Changing a minibinder against an adenine-specific DNA methyltransferase

The target is a site-specific DNA-methyltransferase (adenine-specific): MIIIRYLGGKSRICKDLGGFFNSKLAEKKRQVFVDLFCGSCNVVAEIDNKYHRIANDKHKYLIAMWKAMQEGWIPPDTCSEEEYKYIKQNQDEDMALSGFIGFACSFGGRWFEGYARRKDAYRNYCTEGKRGNIRLIENMKNVQFENKDYKDLEIPDGAIVYCDIPYKGKKQYSLKECGKFNHNEFYDWVEKNKHRFDIYISEYKESTPDGFKIVWEKESKTGLRNINNKKIKTTEVLITPTLS

The starting binder is: MDEYEELMSRLTPERRQVLLDKAKELGFEDADEFIDAMFEQEFDVDNIIAYLDGEYKELVERYFKN

The two are predicted to dock like this:
């Protein structure tokens, strides 16, 4: 599967998460799903399109790209290193193009952090990103895209809200457009809102804070190894706050 | 289709030696621990191969420097 990689994209588990949320939406008779840090939209794209789906991200260029694609904009087939550098320096000239190129053509899918090239392969990151995004947008024609700080998004009561935050045990670099993520501030927001709508947060199992319960888990094939060179199973979980 | 199997299949003797040397330099117990750490940071097989070929050194290593 070829996708745009934004940190926390969930490309490897998005179908499993989609299954979980579609089941919860049906079981709880809910009509609204919110992908609060939507990134590459791999998770929201798996949600049945009969539900009202809101996809939010603070990254204005990323959201500009998704909105443009929803309205028929098609990403380019190619992007040279010279074009990449020009777009990086002139991001506001074409925000949708910047939102596409800055992730799809960057090394490791990290916002304009270096032009990605494949010297020993015939793969084209731009074409691959285009193909992946076209497939995703086919399932997102009715998604409501928002470009807000999560604290400022209007969320209907009774929504199911998915939060793909930076994992606490994982070294991250702050993006200028997004700022540094403050986990304490986020969990304060969770506490304030947990009675209004159902909140589900991606994390590693060992990083689950007090006051939360694990409601879904999946072992990772790419887990860390212990001192005896045996793989430690890396377990991704969904957590939800315990209600009193 | 397993990313780990794909990476292993693309390790030349030169790439394997770089992987071993860098794992030790960066303080990993072994090469497998370093590989797992790179996948955890969402680097795909193509990214790791490029790194082992001497490209993107700073962009990758900043996540693993003490």
């Amino acid at each position: 599967m070829i996708i745009i990689r934004y940190l926390g994209g969930k490309s490897r588990i998005c179908k499993d998460l989609g299954g979980f949320f579609n089941s919860k939406l049906a079981e709880k008779k809910r009509q609204v799903f919110v992908d609060l840090f939507c990134g590459s939209c791999n998770v929201v794209a798996e949600i049945d399109n009969k539900y009202h789906r809101i996809a939010n991200d603070k990254h204005k260029y990323l959201i500009a790209m998704w909105k443009a694609m929803q309205e028929g904009w098609i990403p380019p087939d190619t992007c040279s290193e010279e074009e990449y550098k020009y777009i990086k320096q002139n991001q506001d000239e074409d925000m949708a193009l910047s939102g596409f190129i800055g992730f799809a053509c960057s090394f490791g899918g990290r916002w304009f952090e270096g032009y990605a090239r494949r010297k020993d392969a015939y793969r084209n990151y731009c074409t691959e990103g285009k193909r992946g995004n076209i497939r995703l947008i086919e399932n997102m024609k009715n998604v409501q895209f928002e470009n807000k700080d999560y604290k400022d998004l209007e969320i209907p009561d009774g929504a199911i809200v998915y939060c793909d935050i930076p994992y606490k045990g994982k070294k991250q670099y702050s993006l200028k457009e997004c700022g540094k993520f403050n986990h304490n501030e986020f969990y304060d927001w969770v506490e304030k809102n947990k009675h209004r709508f159902d909140i589900y947060i991606s994390e590693y199992k060992e990083s689950t804070p007090d006051g939360f319960k694990i409601v879904w888990e999946k072992e990772s094939k790419t887990g860390l190894r212990n001192i005896n060179n045996k793989k430690i199973k890396t377990t991704e979980v969904l957590i939800t706050p315990t209600l009193s | 289709m397993d990313e780990y199997e794909e990476l292993m299949s693309r390790l030349t003797p030169e790439r394997r030696q770089v992987l071993l040397d860098k794992a030790k330099e960066l303080g990993f117990e072994d090469a497998d621990e370093f590989i797992d750490a790179m996948f955890e940071q969402e680097f795909d097989v193509d990214n790791i191969i490029a790194y082992l070929d001497g490209e993107y050194k700073e962009l990758v290593e900043r996540y693993f420097k003490n």

All structures and binding outcomes here are computer predictions, not measurements.

1. Q: The binder's Gln41 hydrogen-bonds with the target's Arg110 and Lys171, and its Tyr63 touches Arg110 and Tyr173. Is Q41M+Y63E a predicted gain, a loss or neutral for binding? A: A gain, so it becomes the running best. The binder repositions, and Glu63 forms a salt bridge with the target's Arg110 and a hydrogen bond with Tyr173. Met41 keeps the backbone bond to Arg110. The new charge pair probably helps, though neither change is tried alone.

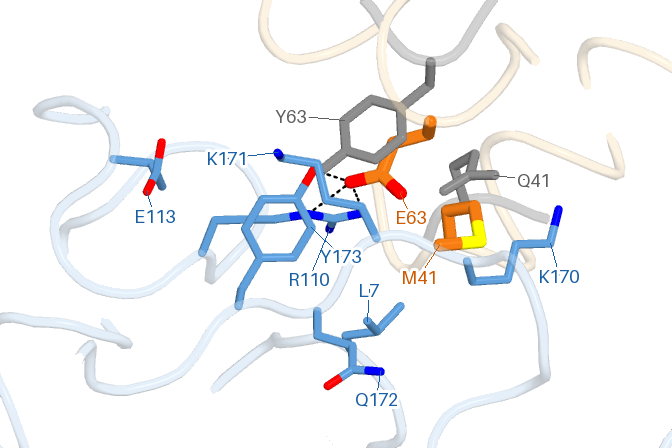
Q41M+Y63E near the target's Arg110, Lys171 and Tyr173, with old side chains gray, new ones orange and target residues blue. Each close-up shows one of several predicted models, with close polar atoms joined by dashes; the text counts only contacts that most of the models share.

2. Q: The binder's loop residue Glu42 bonds with the target's Ser11 and Arg12, while Ala50 in helix 4 grazes the target's Phe107. True or false: E42G+A50V boosts predicted affinity? A: True, by a wide margin, and both changes carry forward. Gly42 makes only faint contact, but Val50 rests against the target's Phe107 and Lys119, and the binder's Asp44 engages the target's Tyr125. Valine may fill a hydrophobic gap while glycine lets the loop settle.

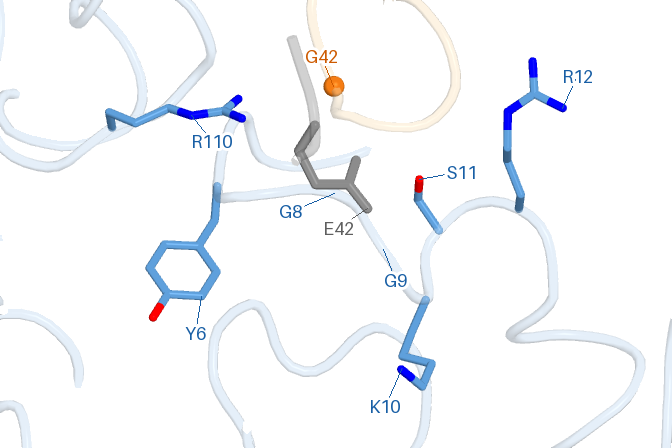
E42G beside the target's Gly8, Ser11, Arg12 and Arg110.

3. Q: The binder's Gly42 skims the target's Gly108 and Arg110, and its terminal Asn66 bonds to the target's backbone at Asn226 and Ile227. Is G42T+N66Y predicted to bind less well than the running best? A: Yes, less well. Thr42 adds hydrogen bonds to the target's Gly108 and Arg110, while Tyr66 stays against Asn226 and Ile227 without the backbone bonds. Losing those, or stiffening the loop, may outweigh the additions.

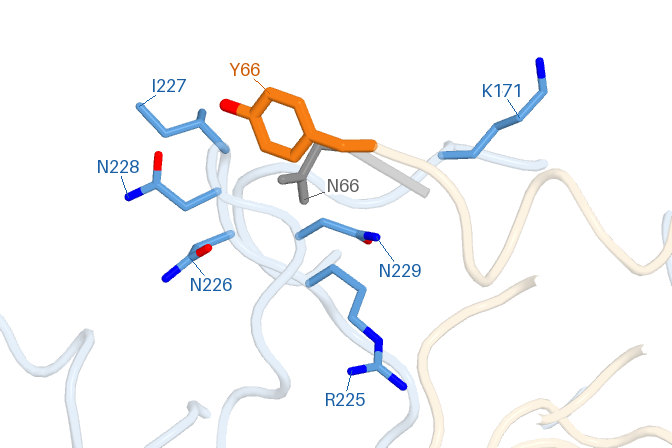
N66Y beside the target's Asn226 and Ile227.

4. Q: The binder's Asn47 and Tyr56 both touch the target's Phe107. Asn47 also hydrogen-bonds to the target's Gly108 and Tyr125, and Tyr56 to Tyr115 and Arg117. Would N47Q+Y56G make the modelled complex more or less stable? A: Much less stable. Gln47 misses the target's Tyr125, Gly56 has no lasting contact, and the binder moves. Stripping an aromatic ring from beside Phe107 is probably costly.

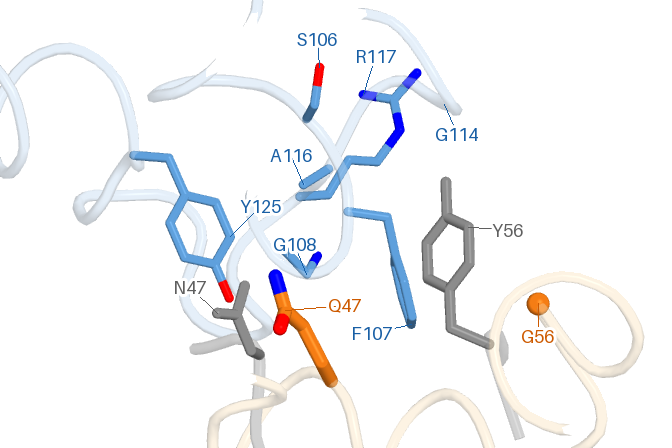
N47Q+Y56G among the target's Phe107, Gly108, Arg117 and Tyr125.

5. Q: The binder's Asp53 pairs with the target's Lys119. Arg62, in helix 5, pairs with the target's Glu113 and touches Tyr173, though it lies near the positive Arg110. Which is predicted to bind more strongly, D53I+R62Q or the running best? A: The running best, by far. The model cannot place the mutant reliably, so its contacts are unknown. Neutral side chains cannot form the old salt bridges, which may explain the loss.

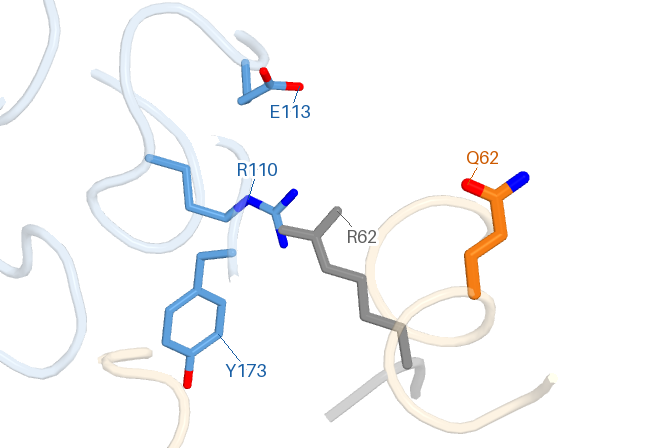
R62Q near the target's Arg110, Glu113 and Tyr173.

6. Q: The binder's Leu26 brushes the target's Arg225 and Asn229, and its Glu63 pairs with Arg110 and leans on Tyr173. If I introduce L26V+E63N, does predicted binding go down? A: Yes, steeply. The binder shifts, Val26 has no consistent contact, and Asn63 only just reaches the target's Arg110 and Tyr173. Since Leu26 touched so little, the shorter, uncharged residue at 63 is the likelier cause.

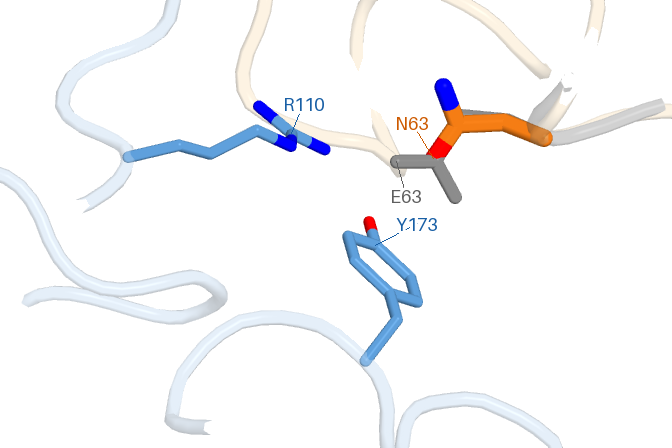
E63N near the target's Arg110 and Tyr173, with the old binder superimposed on the new pose.

7. Q: The binder's Glu40, in helix 3, touches the target's Thr222 near the similarly negative Glu236, while Glu63 pairs with Arg110. Is E40M+E63R a predicted gain, a loss or neutral? A: A large loss. In a shifted arrangement, Met40 meets the target's Tyr204, and Arg63 pairs with Glu113 and Glu177. Arg63 also brings positive charge next to the target's Arg110, plausibly turning attraction into repulsion.

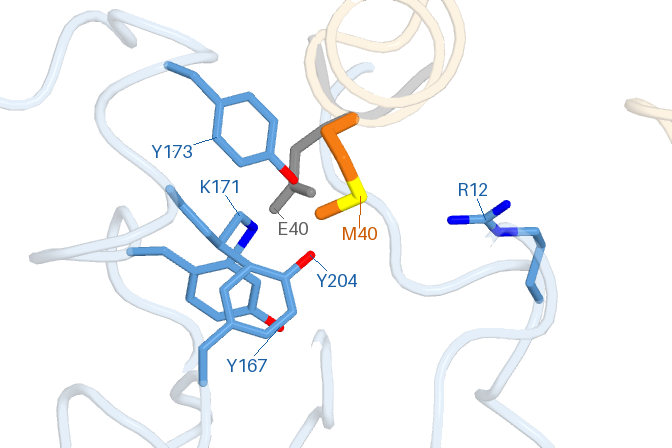
E40M near the target's Tyr167, Tyr173 and Tyr204, with the old binder superimposed on the new pose.

8. Q: The binder's Glu40 sits near the target's Thr222 and Glu236, and Val50 rests on Phe107 and Lys119. True or false: E40D+V50A raises predicted affinity? A: False, it falls. Asp40 finds a salt bridge with the target's Arg12, but Ala50 scarcely reaches Phe107. Together with mutant 2, this suggests that valine's extra hydrophobic bulk matters.

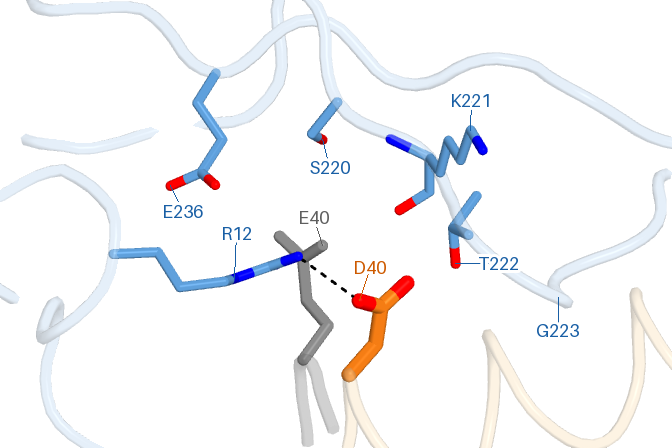
E40D among the target's Arg12, Thr222 and Glu236.

9. Q: The binder's Glu40 touches the target's Thr222, and Glu63 touches Arg110 and Tyr173. Is E40W+E63W expected to bind less well than the running best? A: Yes, far less well. Trp40 lies against the target's Arg5, Lys170 and Tyr204, and Trp63 against Arg110 and Lys171, without a salt bridge. The bulky rings may displace the binder, which moves and loosens its hold on the target's Gly114 and Tyr125.

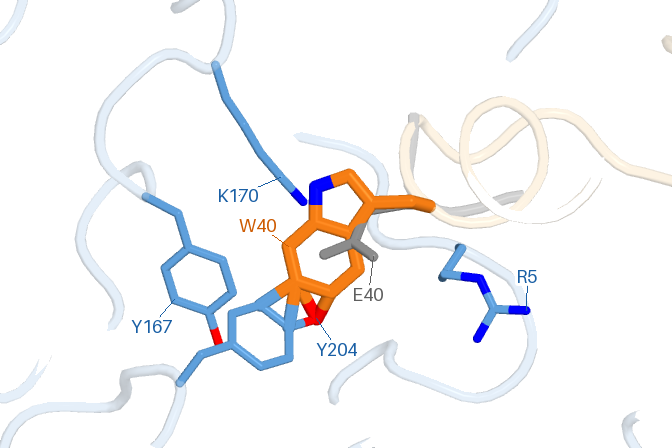
E40W near the target's Arg5, Lys170 and Tyr204, with the old binder superimposed on the new pose.

10. Q: The binder's loop residue Phe43 nestles against the target's Phe107, Gly108 and Arg110, and Glu63 pairs with that same arginine. Would F43N+E63R make the predicted complex more or less stable? A: Far less stable. No dependable binding arrangement emerges. Losing a large hydrophobic ring and reversing a complementary charge could each be responsible.

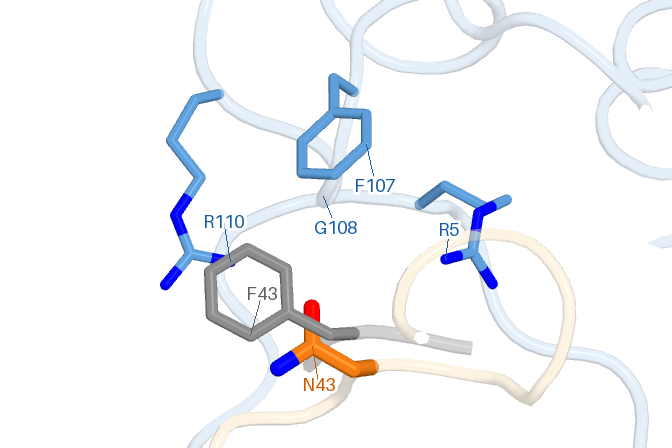
F43N near the target's Phe107, Gly108 and Arg110, with the mutant superimposed on the earlier design's pose.

11. Q: The binder's Tyr56 touches the target's Phe107 and Gly114 and hydrogen-bonds to Tyr115 and Arg117. Leu59 touches the target's Phe107, Arg110 and Glu113. How does Y56F+L59Y rank against the running best in predicted binding? A: The running best is much stronger. Phe56 keeps the ring contacts but, lacking a hydroxyl, loses the hydrogen bonds. Tyr59 still meets the target's Phe107, while the binder's Val50 loses it. The missing hydroxyl, crowding by Tyr59, or both may be at fault.

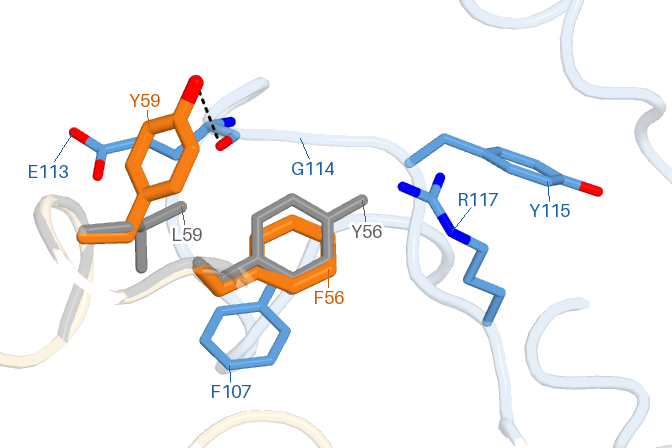
Y56F+L59Y near the target's Phe107, Glu113, Tyr115 and Arg117, with the old binder superimposed on the new pose.

12. Q: The binder's Tyr56 and Leu59 share the target's Phe107, with Tyr56 also bonding to Tyr115 and Arg117. If I introduce Y56G+L59I, does predicted binding drop? A: Yes, sharply. The binder repositions, Ile59 retains only the target's Phe107, and Gly56 hardly reaches it. As in mutant 4, removing the tyrosine side chain is the leading suspect.

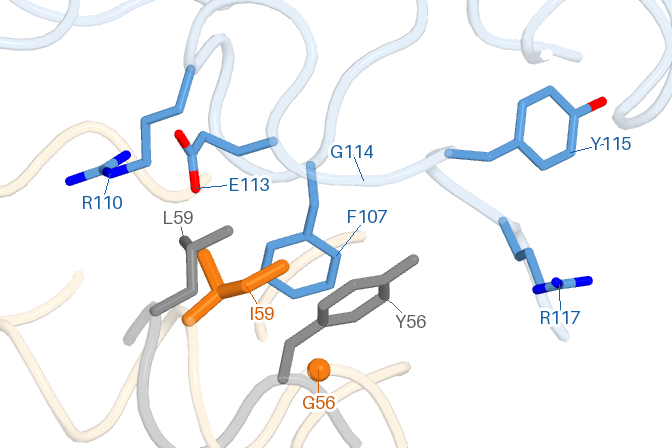
Y56G+L59I around the target's Phe107, Gly114, Tyr115 and Arg117.

13. Q: Arg10, in the binder's first helix, pairs with the target's Asp120, and Phe43 lies against Phe107, Gly108 and Arg110. Is R10L+F43L a predicted gain, a loss or neutral? A: A large loss. The binder shifts, Leu10 makes no stable contact, and Leu43 keeps only the target's Phe107. Position 43 may need a broad, flat ring as well as hydrophobicity, though the lost salt bridge could contribute.

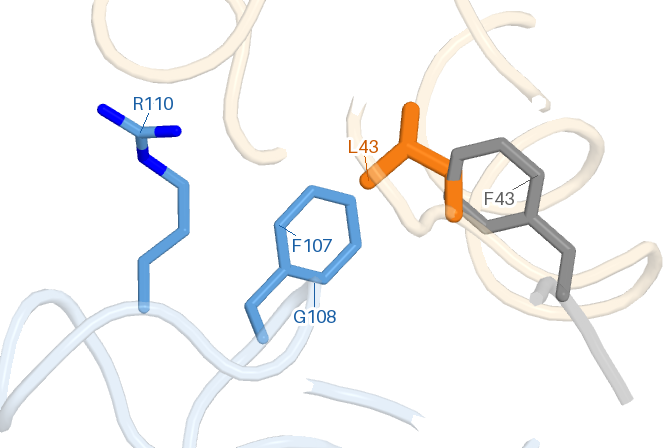
F43L beside the target's Phe107, Gly108 and Arg110.

14. Q: The binder's Arg10 pairs with the target's Asp120, and Leu59 touches Phe107, Arg110 and Glu113. True or false: R10E+L59V boosts predicted affinity? A: True, and this mutant becomes the running best. Glu10 pairs with the target's Arg118, and the binder's Ile49 and Val50 move from the target's Lys119 to Arg118. Val59 keeps only Phe107. An acid may suit this largely positive target loop, though the two changes cannot be separated.

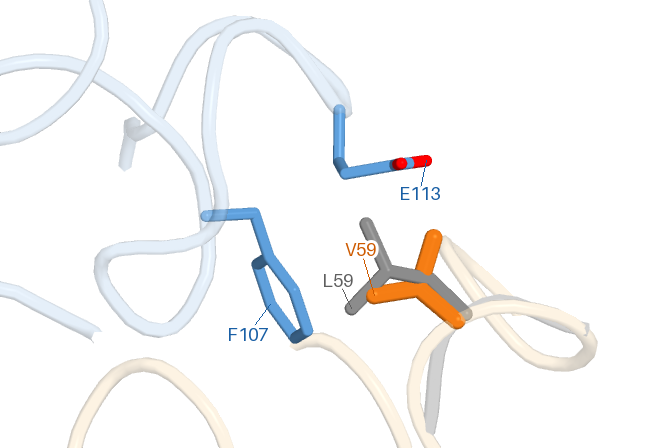
L59V near the target's Phe107 and Glu113, with the old binder superimposed on the new pose.

15. Q: The binder's Phe43 lies against the target's Phe107, Gly108 and Arg110, and neighbouring Asp44 pairs with Arg123 and hydrogen-bonds to Tyr125. Is F43I+D44H predicted to bind less well than the running best? A: Yes, much less well. The model finds no convincing placement. The binder's loop gives up both its aromatic ring and an acid, and either could matter.

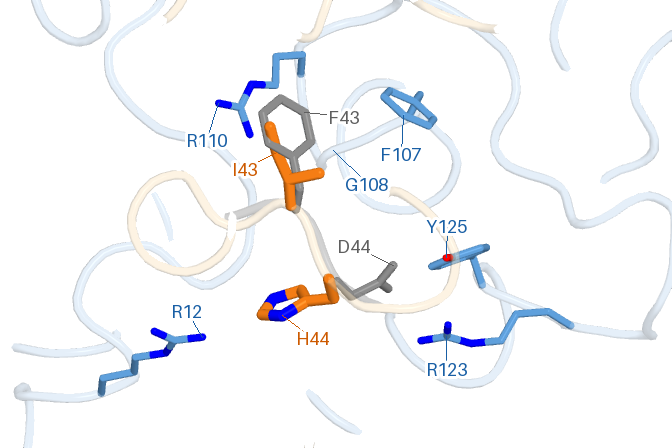
F43I+D44H near the target's Phe107, Arg110, Arg123 and Tyr125, with the mutant superimposed on the earlier design's pose.

16. Q: The binder's Asn47 touches the target's Phe107 and hydrogen-bonds to Tyr125, while Glu63 pairs with Arg110. Would N47K+E63L make the modelled complex more or less stable? A: Much less stable, with no trustworthy arrangement to inspect. Leucine cannot form the salt bridge, and a long, positive lysine probably fits poorly on this arginine-rich surface.

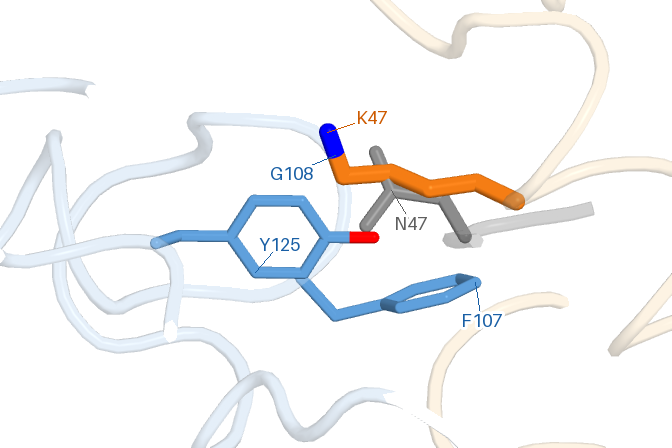
N47K near the target's Phe107, Gly108 and Tyr125.

17. Q: Phe39, in the binder's helix 3, has no regular contact with the target, while Val59 touches the target's Phe107. Which is predicted to bind more strongly, F39D+V59T or the running best? A: The running best. The binder moves, Asp39 pairs with the target's Arg12, and Thr59 still meets Phe107. These contacts do not explain the loss, though a polar hydroxyl may suit that ring less well than valine's methyl.

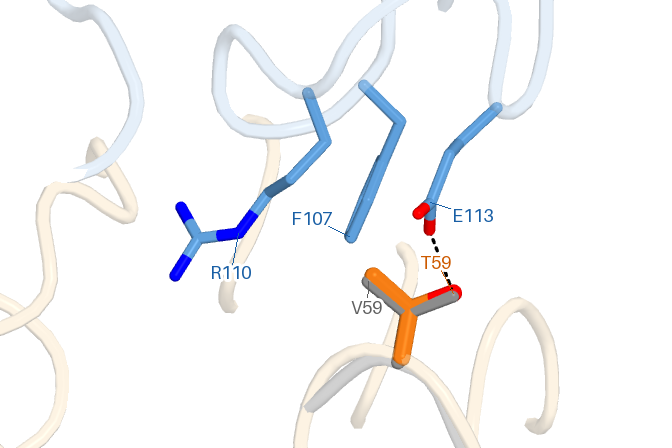
V59T near the target's Phe107, Arg110 and Glu113, with the old binder superimposed on the new pose.

The best design overall is mutant 14, carrying R10E+Q41M+E42G+A50V+L59V+Y63E. It has a confidently modelled interface and is predicted to bind far better than the starting binder.

Its sequence is: MDEYEELMSELTPERRQVLLDKAKELGFEDADEFIDAMFEMGFDVDNIIVYLDGEYKEVVEREFKN

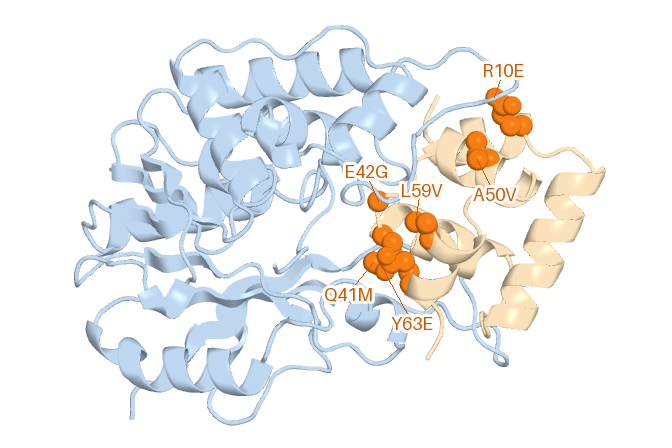
The final complex, with the target pale blue, the binder pale orange and side chains that differ from the start as orange spheres.

What does this target want from a binder? Every change came paired with another, so single-position preferences are inferences. The predictions favor a mostly hydrophobic cluster around the target's Phe107: phenylalanine at binder position 43, tyrosine at 56, and valines at 50, 59 and 60. Tyr56 and Asn47 add hydrogen bonds to the target's Tyr115 and Tyr125, respectively, and glycine is the favored loop residue at 42.

Around that cluster, the predictions favor complementary charges. The binder's Glu63 pairs with the target's Arg110, Glu10 with Arg118, Asp44 with Arg123, Asp46 with Arg118 and Arg123, and Glu55 with Arg117 and Lys119. In the other direction, the binder's Arg62 and Arg15 meet the target's Glu113 and Asp120.

They disfavor replacing the binder's Phe43 or Tyr56, lengthening Asn47, shrinking Val50, and removing or reversing the charge of Glu63. New contacts at the edge, such as salt bridges to the target's Arg12, are not predicted to make up for disturbing the cluster around Phe107.